# Mutations in a minibinder against a Rhodomicrobium neutral zinc metallopeptidase

The starting design is an 88-residue minibinder that rests its third and fourth helices against a neutral zinc metallopeptidase from Rhodomicrobium. All structures and outcomes here are computed predictions, untested by experiment.

Target sequence: MHMPSGEPRTHEDFEVAARAIWRDLPEQFRAVLGDVTVEVADFADAETLQDLSIRDPYELLGLYHGVGLPSKSVSDPMCLPDRIFLYRIPILNYARENREPVRGVIHHVLIHEIGHHFGFSDADMDEIESGG

Starting binder sequence: PPPGEIRVYAYSEEGYRRQIEAVRRQPGTREENLRAIERIFRENGNPELLVRHAAAMRKRQAGEPLTAADERAIADTMELFRLLPRLN

Folding the sequences together gives this model.
């Protein structure tokens, strides 16, 4: 059992949880994801929310920025690495409202955003998550 | 039609440009990522699947017809993804 004495709460707790989830991925996934970074913030900044036309910052739990692995196979090496953002306060709020473990919500958000790195659309991810 | 979803996990054109700026601010990690890609092609136990998946997804994004092999690569990669929740 790797759980600390409580659920993740702080930026550091979220970073530790994200790293643990990352470390537990199969090697095939980790090898591909070596050029993806994960960042934790309390909320998306105002510019990001405006660009996405999101009025309630609590609605955005995570965000994938990048061209994805399919596009990188034709990209020059100078192309930016993809980035995943985890938004701490929205995630904590979601976990509380839905009575779900915080680590489980972090895991779900992280896997969903990793899917975008592999080029999966939201529809693809819906199929993955609902299939069984 | 109704406005967008209440949860958004999306790529954006502005986000793409911000990503370019972010790499310029993060010296050193880019080289590690480039070496990781090179290592993937050299050392991964199933590099052909991911190469085929990437090519197939590129065709789908471009609106090109997919072959049976393309569809298999995408489906196999989706199956690998279905394993990830079981690691929770």
């Amino acid at each position: 059992m790797h759980m600390p004495s409580g659920e993740p709460r702080t930026h550091e707790d979220f970073e530790v949880a994200a790293r643990a989830i990352w470390r537990d991925l199969p090697e095939q996934f980790r090898a591909v994801l070596g050029d993806v970074t994960v960042e934790v913030a309390d909320f998306a900044d105002a510019e990001t929310l405006q660009d996405l036309s999101i009025r309630d910052p609590y609605e955005l739990l995570g965000l994938y920025h990048g061209v994805g692995l399919p596009s990188k196979s034709v990209s020059d090496p100078m192309c930016l690495p993809d980035r995943i953002f985890l938004y701490r306060i929205p995630i904590l709020n979601y976990a509380r409202e839905n009575r779900e473990p915080v680590r489980g919500v972090i895991h779900h958000v992280l896997i969903h955003e990793i899917g975008h790195h592999f080029g999966f659309s939201d529809a693809d991810m819906d199929e993955i998550e609902s299939g069984g | 039609p109704p406005p967008g979803e209440i949860r958004v996990y999306a790529y954006s054109e502005e986000g793409y440009r911000r990503q370019i700026e972010a790499v310029r601010r993060q010296p050193g990690t880019r080289e590690e990522n480039l070496r990781a890609i090179e290592r993937i092609f050299r050392e991964n136990g199933n590099p052909e699947l991911l190469v085929r998946h990437a090519a197939a997804m590129r065709k789908r994004q471009a609106g090109e017809p997919l072959t049976a092999a393309d569809e298999r690569a995408i489906a196999d990669t989706m199956e690998l993804f279905r394993l990830l929740p079981r690691l929770n």

Binder Leu50, Met57, Met78, Phe81 and Leu84 cover a largely hydrophobic surface that includes target Phe29, Phe118, Phe120 and Ile128. Binder Arg60 adds a salt bridge to target Asp124. All mutations are in the binder, and the starting design is the first running best.

## R18K/M78N/L84V

Arg18 in helix 1 has no stable target contact. In helix 4, Met78 touches target Phe120, Glu127 and Ile128, and Leu84 touches target Leu25, Pro26, Phe29 and Ile111. With these mutations, the binder ends up binding worse in the prediction. No reliable pose emerges. Reduced hydrophobic packing is a plausible cause, but the mutations cannot be separated.

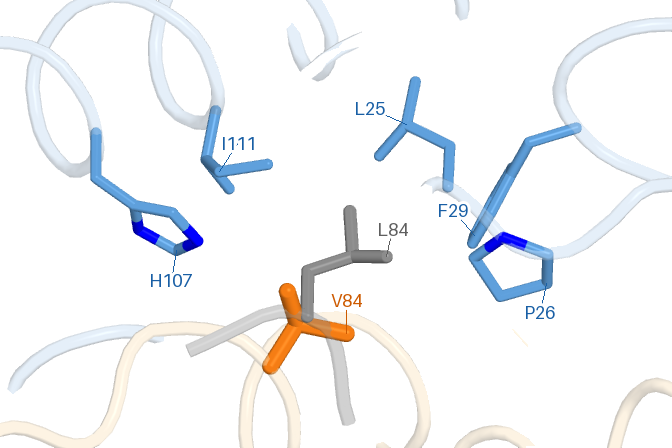
L84V, with the old side chain gray, the new one orange, and target Leu25, Pro26, Phe29, His107 and Ile111 blue. These views use one predicted model apiece and draw its polar contacts as dashes; the description keeps to bonds found in a majority of the models.

## E5D

Glu5, in the binder's N-terminal loop, makes no lasting target contact. The likely effect of E5D is that predicted binding gets neither stronger nor weaker. The pose shifts, but Asp5 keeps the charge and also lacks a partner, which may explain the tolerance.

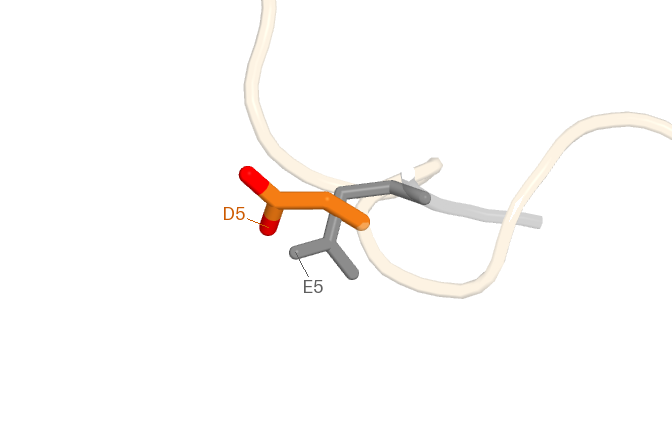
E5D, with the old binder laid onto the new pose and no target residue near enough to draw.

## L84K

Besides its hydrophobic packing, binder Leu84 makes a backbone hydrogen bond to target His107. L84K registers as a predicted regression from the running best. The mutant cannot be placed with confidence, probably because a charged side chain suits the nonpolar patch around target Phe29 poorly.

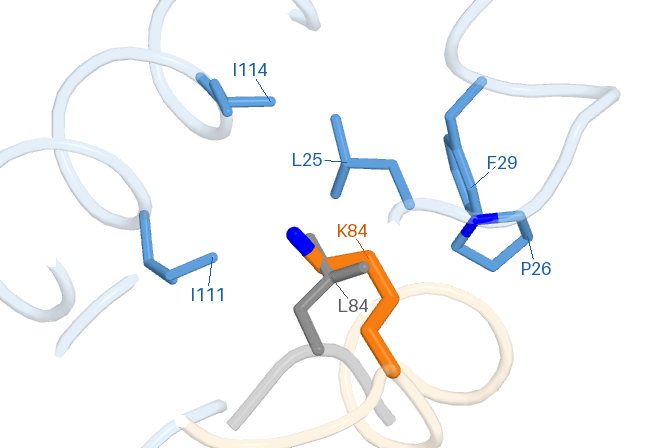
L84K with target Leu25, Pro26, Phe29, Ile111 and Ile114.

## L34M

Leu34 in helix 2 does not consistently reach the target. The modeled complex suggests that L34M leaves binding about unchanged. In a shifted pose, Met34 meets target Asp24 and binder Arg82 pairs with target Glu127, while binder Asn88 leaves target His107, apparently for no net gain.

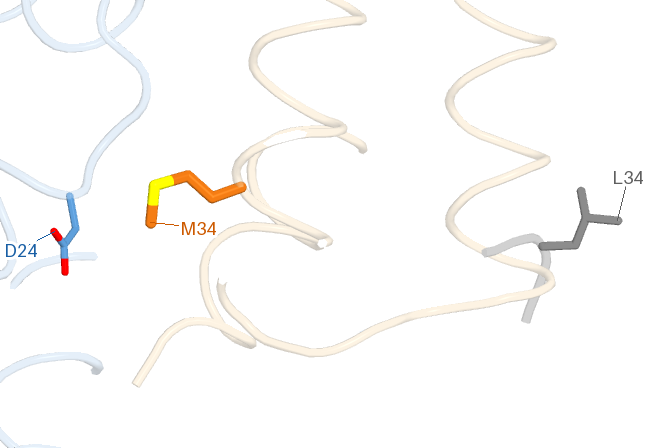
L34M near target Asp24, with the old binder laid onto the new pose.

## L87A

Leu87, in the C-terminal loop, only grazes target Asp24, Pro26 and His107. According to the prediction, L87A makes the binder no better or worse at holding the target. The pose moves and Ala87 brushes target Gly104 and His107, so the leucine seems to contribute little in this design.

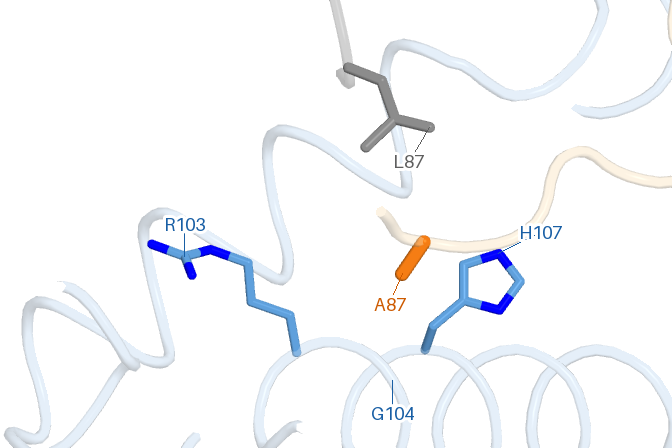
L87A near target Arg103, Gly104 and His107, with the binders superposed.

## R7Q

Arg7, in strand 1 of the still unchanged starting design, has no stable target contact. With R7Q, the binder ends up binding far better in the prediction, and this mutant becomes the running best.

The pose shifts, and Gln7 forms a backbone-to-backbone hydrogen bond with Gly66 in a target strand. Binder Ile6 now lies against target His65 and Gly66, and binder Gly4 makes a backbone hydrogen bond to target Ser71. Since Gln7 bonds through its main chain, the benefit may come from removing a long, charged side chain that hindered strand pairing.

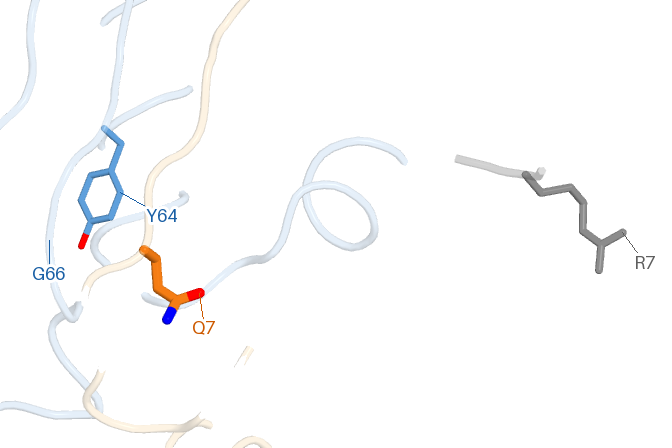
R7Q near target Tyr64 and Gly66, with the binders superposed.

## L87Y

In the R7Q design, binder Leu87 rests on target Pro26. The likely effect of L87Y is that predicted binding gets much weaker. Tyr87 lies against target Pro101, Arg103, Gly104 and His107, but binder Gly4, Arg18 and Ile20 lose their respective contacts with target Ser71, Asp126 and His108. Accommodating the ring appears to cost more elsewhere than it gains locally.

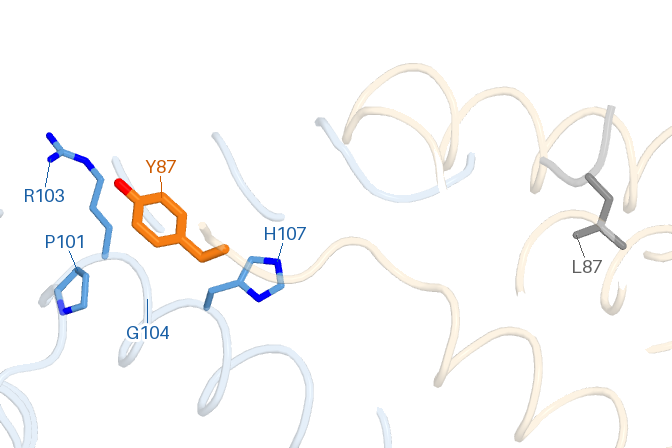
L87Y near target Pro101, Arg103, Gly104 and His107, with the binders superposed.

## L87H

Histidine replaces the same leucine on target Pro26. The computed result is a large regression from the running best. His87 only skims target Gly104 and His107. The pose shifts, bringing binder Arg30 and Leu34 to target Asp24 while binder Gly4 and Ile6 lose the contacts gained with R7Q. As with tyrosine, a more polar ring may be unable to stand in for leucine at target Pro26.

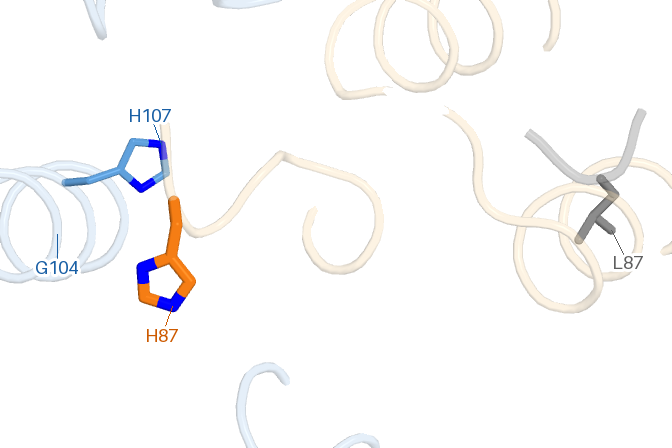
L87H near target Gly104 and His107, with the binders superposed.

## S12A

Ser12 in strand 1 lightly touches target Glu59 and Leu61. The modeled complex suggests that S12A greatly loosens binding. Ala12 has no lasting contact, and the shifted pose trades the contacts of binder Gly4 and Ile6 for others at target Asp24 and Pro26. The serine's sparse contacts do not explain so large an effect.

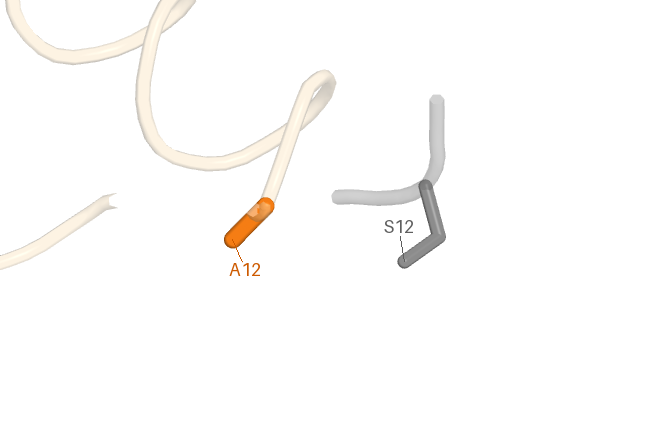
S12A, with the binders superposed and no target residue near enough to draw.

## L84F

Binder Leu84 now touches target Pro26, Phe29 and Ile111 and keeps its backbone bond to target His107. According to the prediction, L84F makes the binder far worse at holding the target. Phe84 retains only target Pro26 and Phe29, and binder Gly4 and Ile6 again lose contacts as the pose moves. The site seems to need leucine's shape as well as its hydrophobicity.

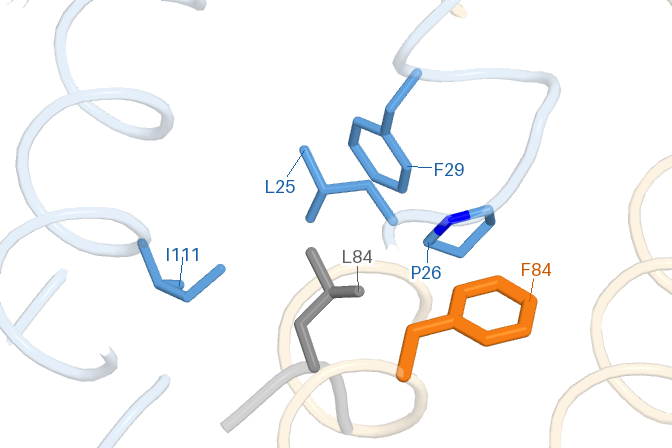
L84F with target Leu25, Pro26, Phe29 and Ile111.

## I6P/Q19H/P85F

Loop residue Ile6 touches target His65, Gly66 and Val67. Gln19 in helix 1 hydrogen-bonds to target His112 and Glu129, and Pro85 in helix 4 contacts target His107 and Ile111. With these mutations, the binder ends up binding better in the prediction, and all three join R7Q in the running best.

Phe85 reaches target His108, Ile111, His112, Met125, Ile128 and Glu129. His19 hydrogen-bonds to target Asp126 and Glu129, while Pro6 stays on target Gly66 and Val67. Binder Tyr11 and Arg58 gain hydrogen bonds to target Glu129 and Ser73, respectively. The phenyl ring plausibly fills space between target helices, although no mutant isolates its contribution.

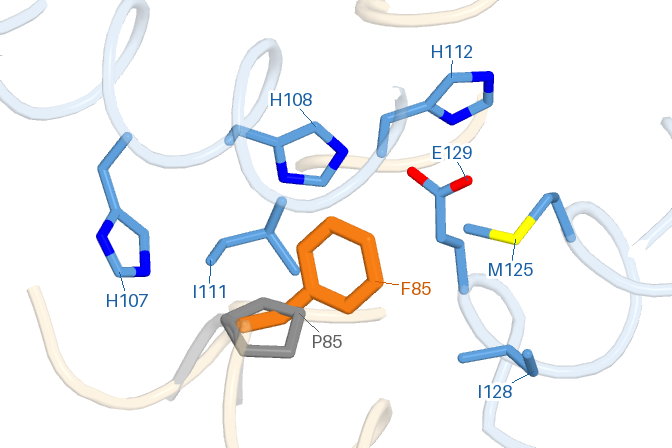
P85F with target His107, His108, Ile111, His112, Met125, Ile128 and Glu129.

## Y11W/S12N/M78A

Tyr11 in strand 1 pairs with the backbone of target Leu61 and Gly62 and hydrogen-bonds to target His108 and Glu129. Ser12 grazes target Glu59 and Leu61, and Met78 covers target Phe120, Asp124, Glu127 and Ile128. The likely effect of these mutations is weaker predicted binding.

Trp11 gains packing but loses the bonds to target Leu61 and Glu129, Asn12 brushes target His112, and Ala78 keeps only target Phe120 and Ile128. Disturbed strand pairing, reduced helix packing or both could be responsible.

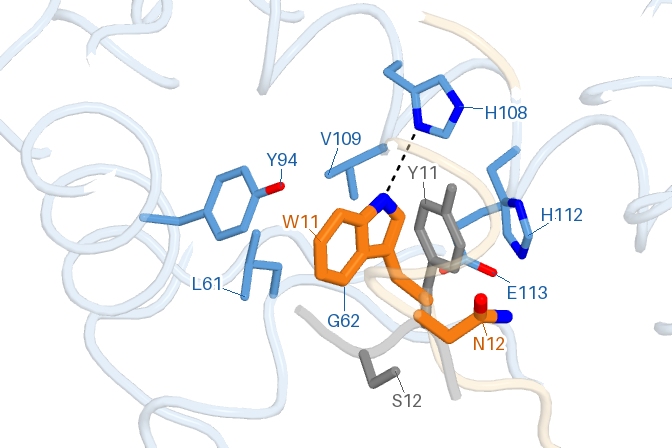
Y11W/S12N with target Leu61, Gly62, Tyr94, His108, Val109, His112 and Glu113.

## R82L

Arg82 in helix 4 forms a salt bridge with target Glu127 and leans on target Ile128. R82L registers as essentially no predicted change from the running best, which stays. Leu82 hardly reaches target Ile128, while binder Asn88 gains contact with target Gly104. The salt bridge appears dispensable, or its loss is offset.

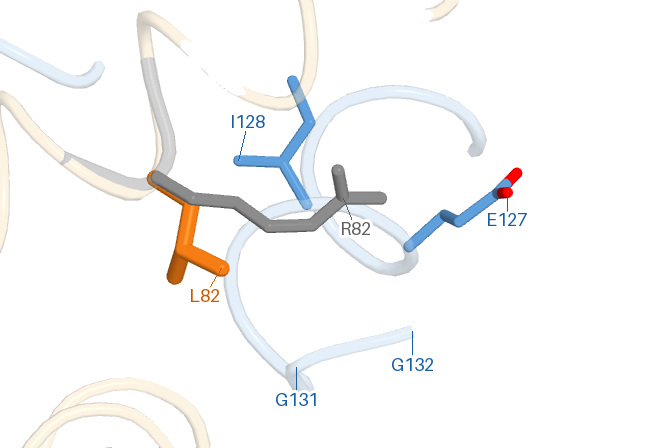
R82L with target Glu127, Ile128, Gly131 and Gly132.

## G4S/Y16W/I20V

Loop residue Gly4 skims target Val67 and Ser71. In helix 1, Tyr16 sits among target Leu61, Tyr94, Val105 and His108 and hydrogen-bonds to target Glu100, while Ile20 touches target His108. The modeled complex suggests that these mutations loosen binding.

Ser4 bonds to target Ser71, but Trp16 keeps its packing without the bond to target Glu100, and Val20 makes only glancing contact. These helix 1 losses may outweigh the gain, though the individual effects are unresolved.

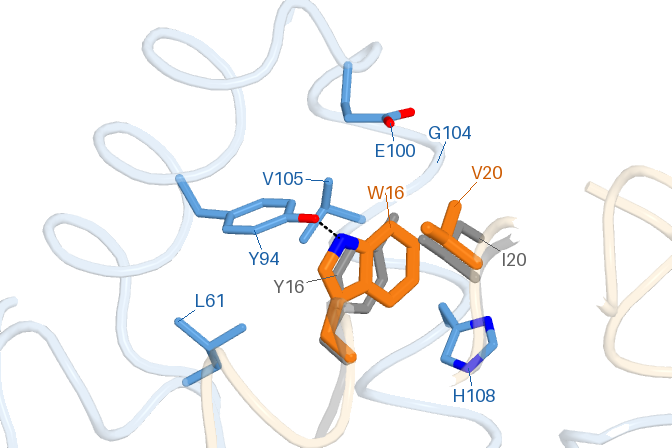
Y16W/I20V with target Leu61, Tyr94, Glu100, Gly104, Val105 and His108.

## R58M

Arg58 in helix 3 lies against target Pro70 and Val74 and hydrogen-bonds to target Ser73. According to the prediction, R58M makes the binder no better or worse at holding the target, and it is not kept. Met58 touches target Pro70 and Ser71, suggesting that a long side chain serves here without a charge.

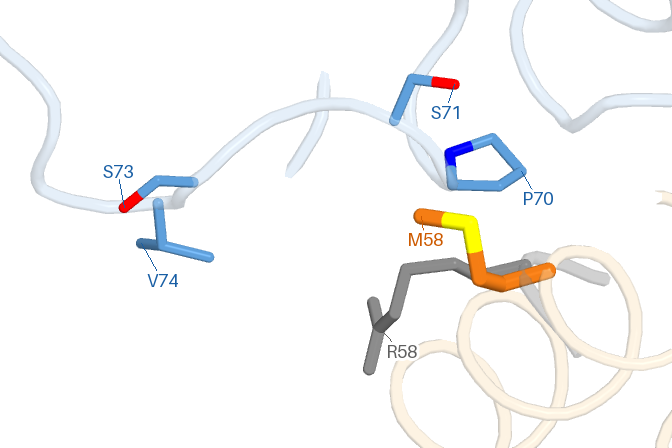
R58M with target Pro70, Ser71, Ser73 and Val74.

## Y16Q/R17P/F81H

Tyr16 occupies its site beside target Leu61 and Glu100, and neighboring Arg17 grazes target Tyr94 and Asn98. Phe81 in helix 4 nestles among target Phe29, Ile111, Ile114, Gly115, Phe118, Phe120 and Ile128. With these mutations, the binder ends up binding worse in the prediction.

Gln16 merely brushes target Glu129, and Pro17 has no stable contact. His81 hydrogen-bonds to the backbone of target Ile111 and Gly115 but leaves target Phe29, and binder Tyr11 loses its bonds to target His108 and Glu129. Lost aromatic packing, a proline within a helix and a polar ring in a nonpolar pocket could each contribute.

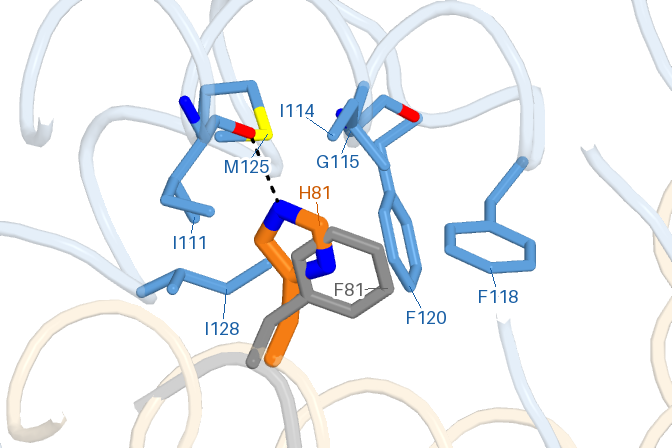
F81H with target Ile111, Ile114, Gly115, Phe118, Phe120, Met125 and Ile128.

## The resulting design

The overall best carries I6P/R7Q/Q19H/P85F. It is predicted to bind far better than the starting design, with a confidently modeled interface.

Final binder sequence: PPPGEPQVYAYSEEGYRRHIEAVRRQPGTREENLRAIERIFRENGNPELLVRHAAAMRKRQAGEPLTAADERAIADTMELFRLLFRLN

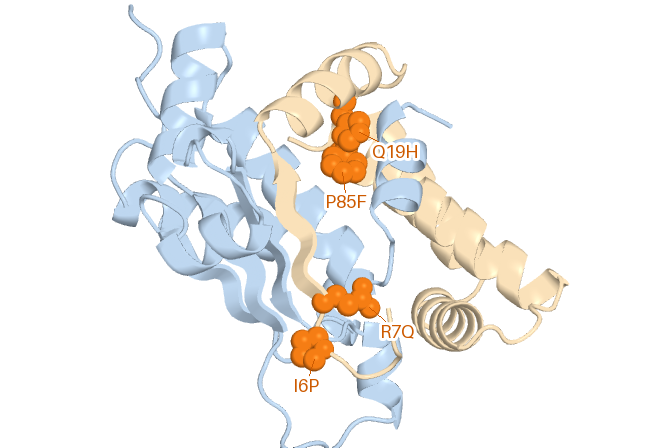
The final complex, with the target pale blue, the binder pale orange and side chains that differ from the start as orange spheres.

## What the predictions favor

The predictions favor a binder that both covers the target's hydrophobic helical surface and pairs with its strand. Binder Leu50, Met57, Met78, Phe81, Leu84 and Phe85 supply the nonpolar cover, with aromatic rings at 81 and 85 and leucine preferred at 84. Binder Gln7, Tyr9 and Tyr11 make backbone bonds along target Leu61 to Gly66, and glutamine in place of arginine at 7 gives the clearest single gain. From helix 1, Tyr16 offers both packing and a hydrogen bond, while Arg18, His19 and Arg24 meet the target's acidic Glu100, Asp126 and Glu129.

Binder positions 58 and 82 each tolerate losing their charge. The predictions disfavor lysine or phenylalanine at 84 and, once the strand is paired, alanine at 12 and tyrosine or histidine at 87. Replacing binder Tyr11, Tyr16, Met78 or Phe81 also looks risky, though that evidence comes only from combined mutations.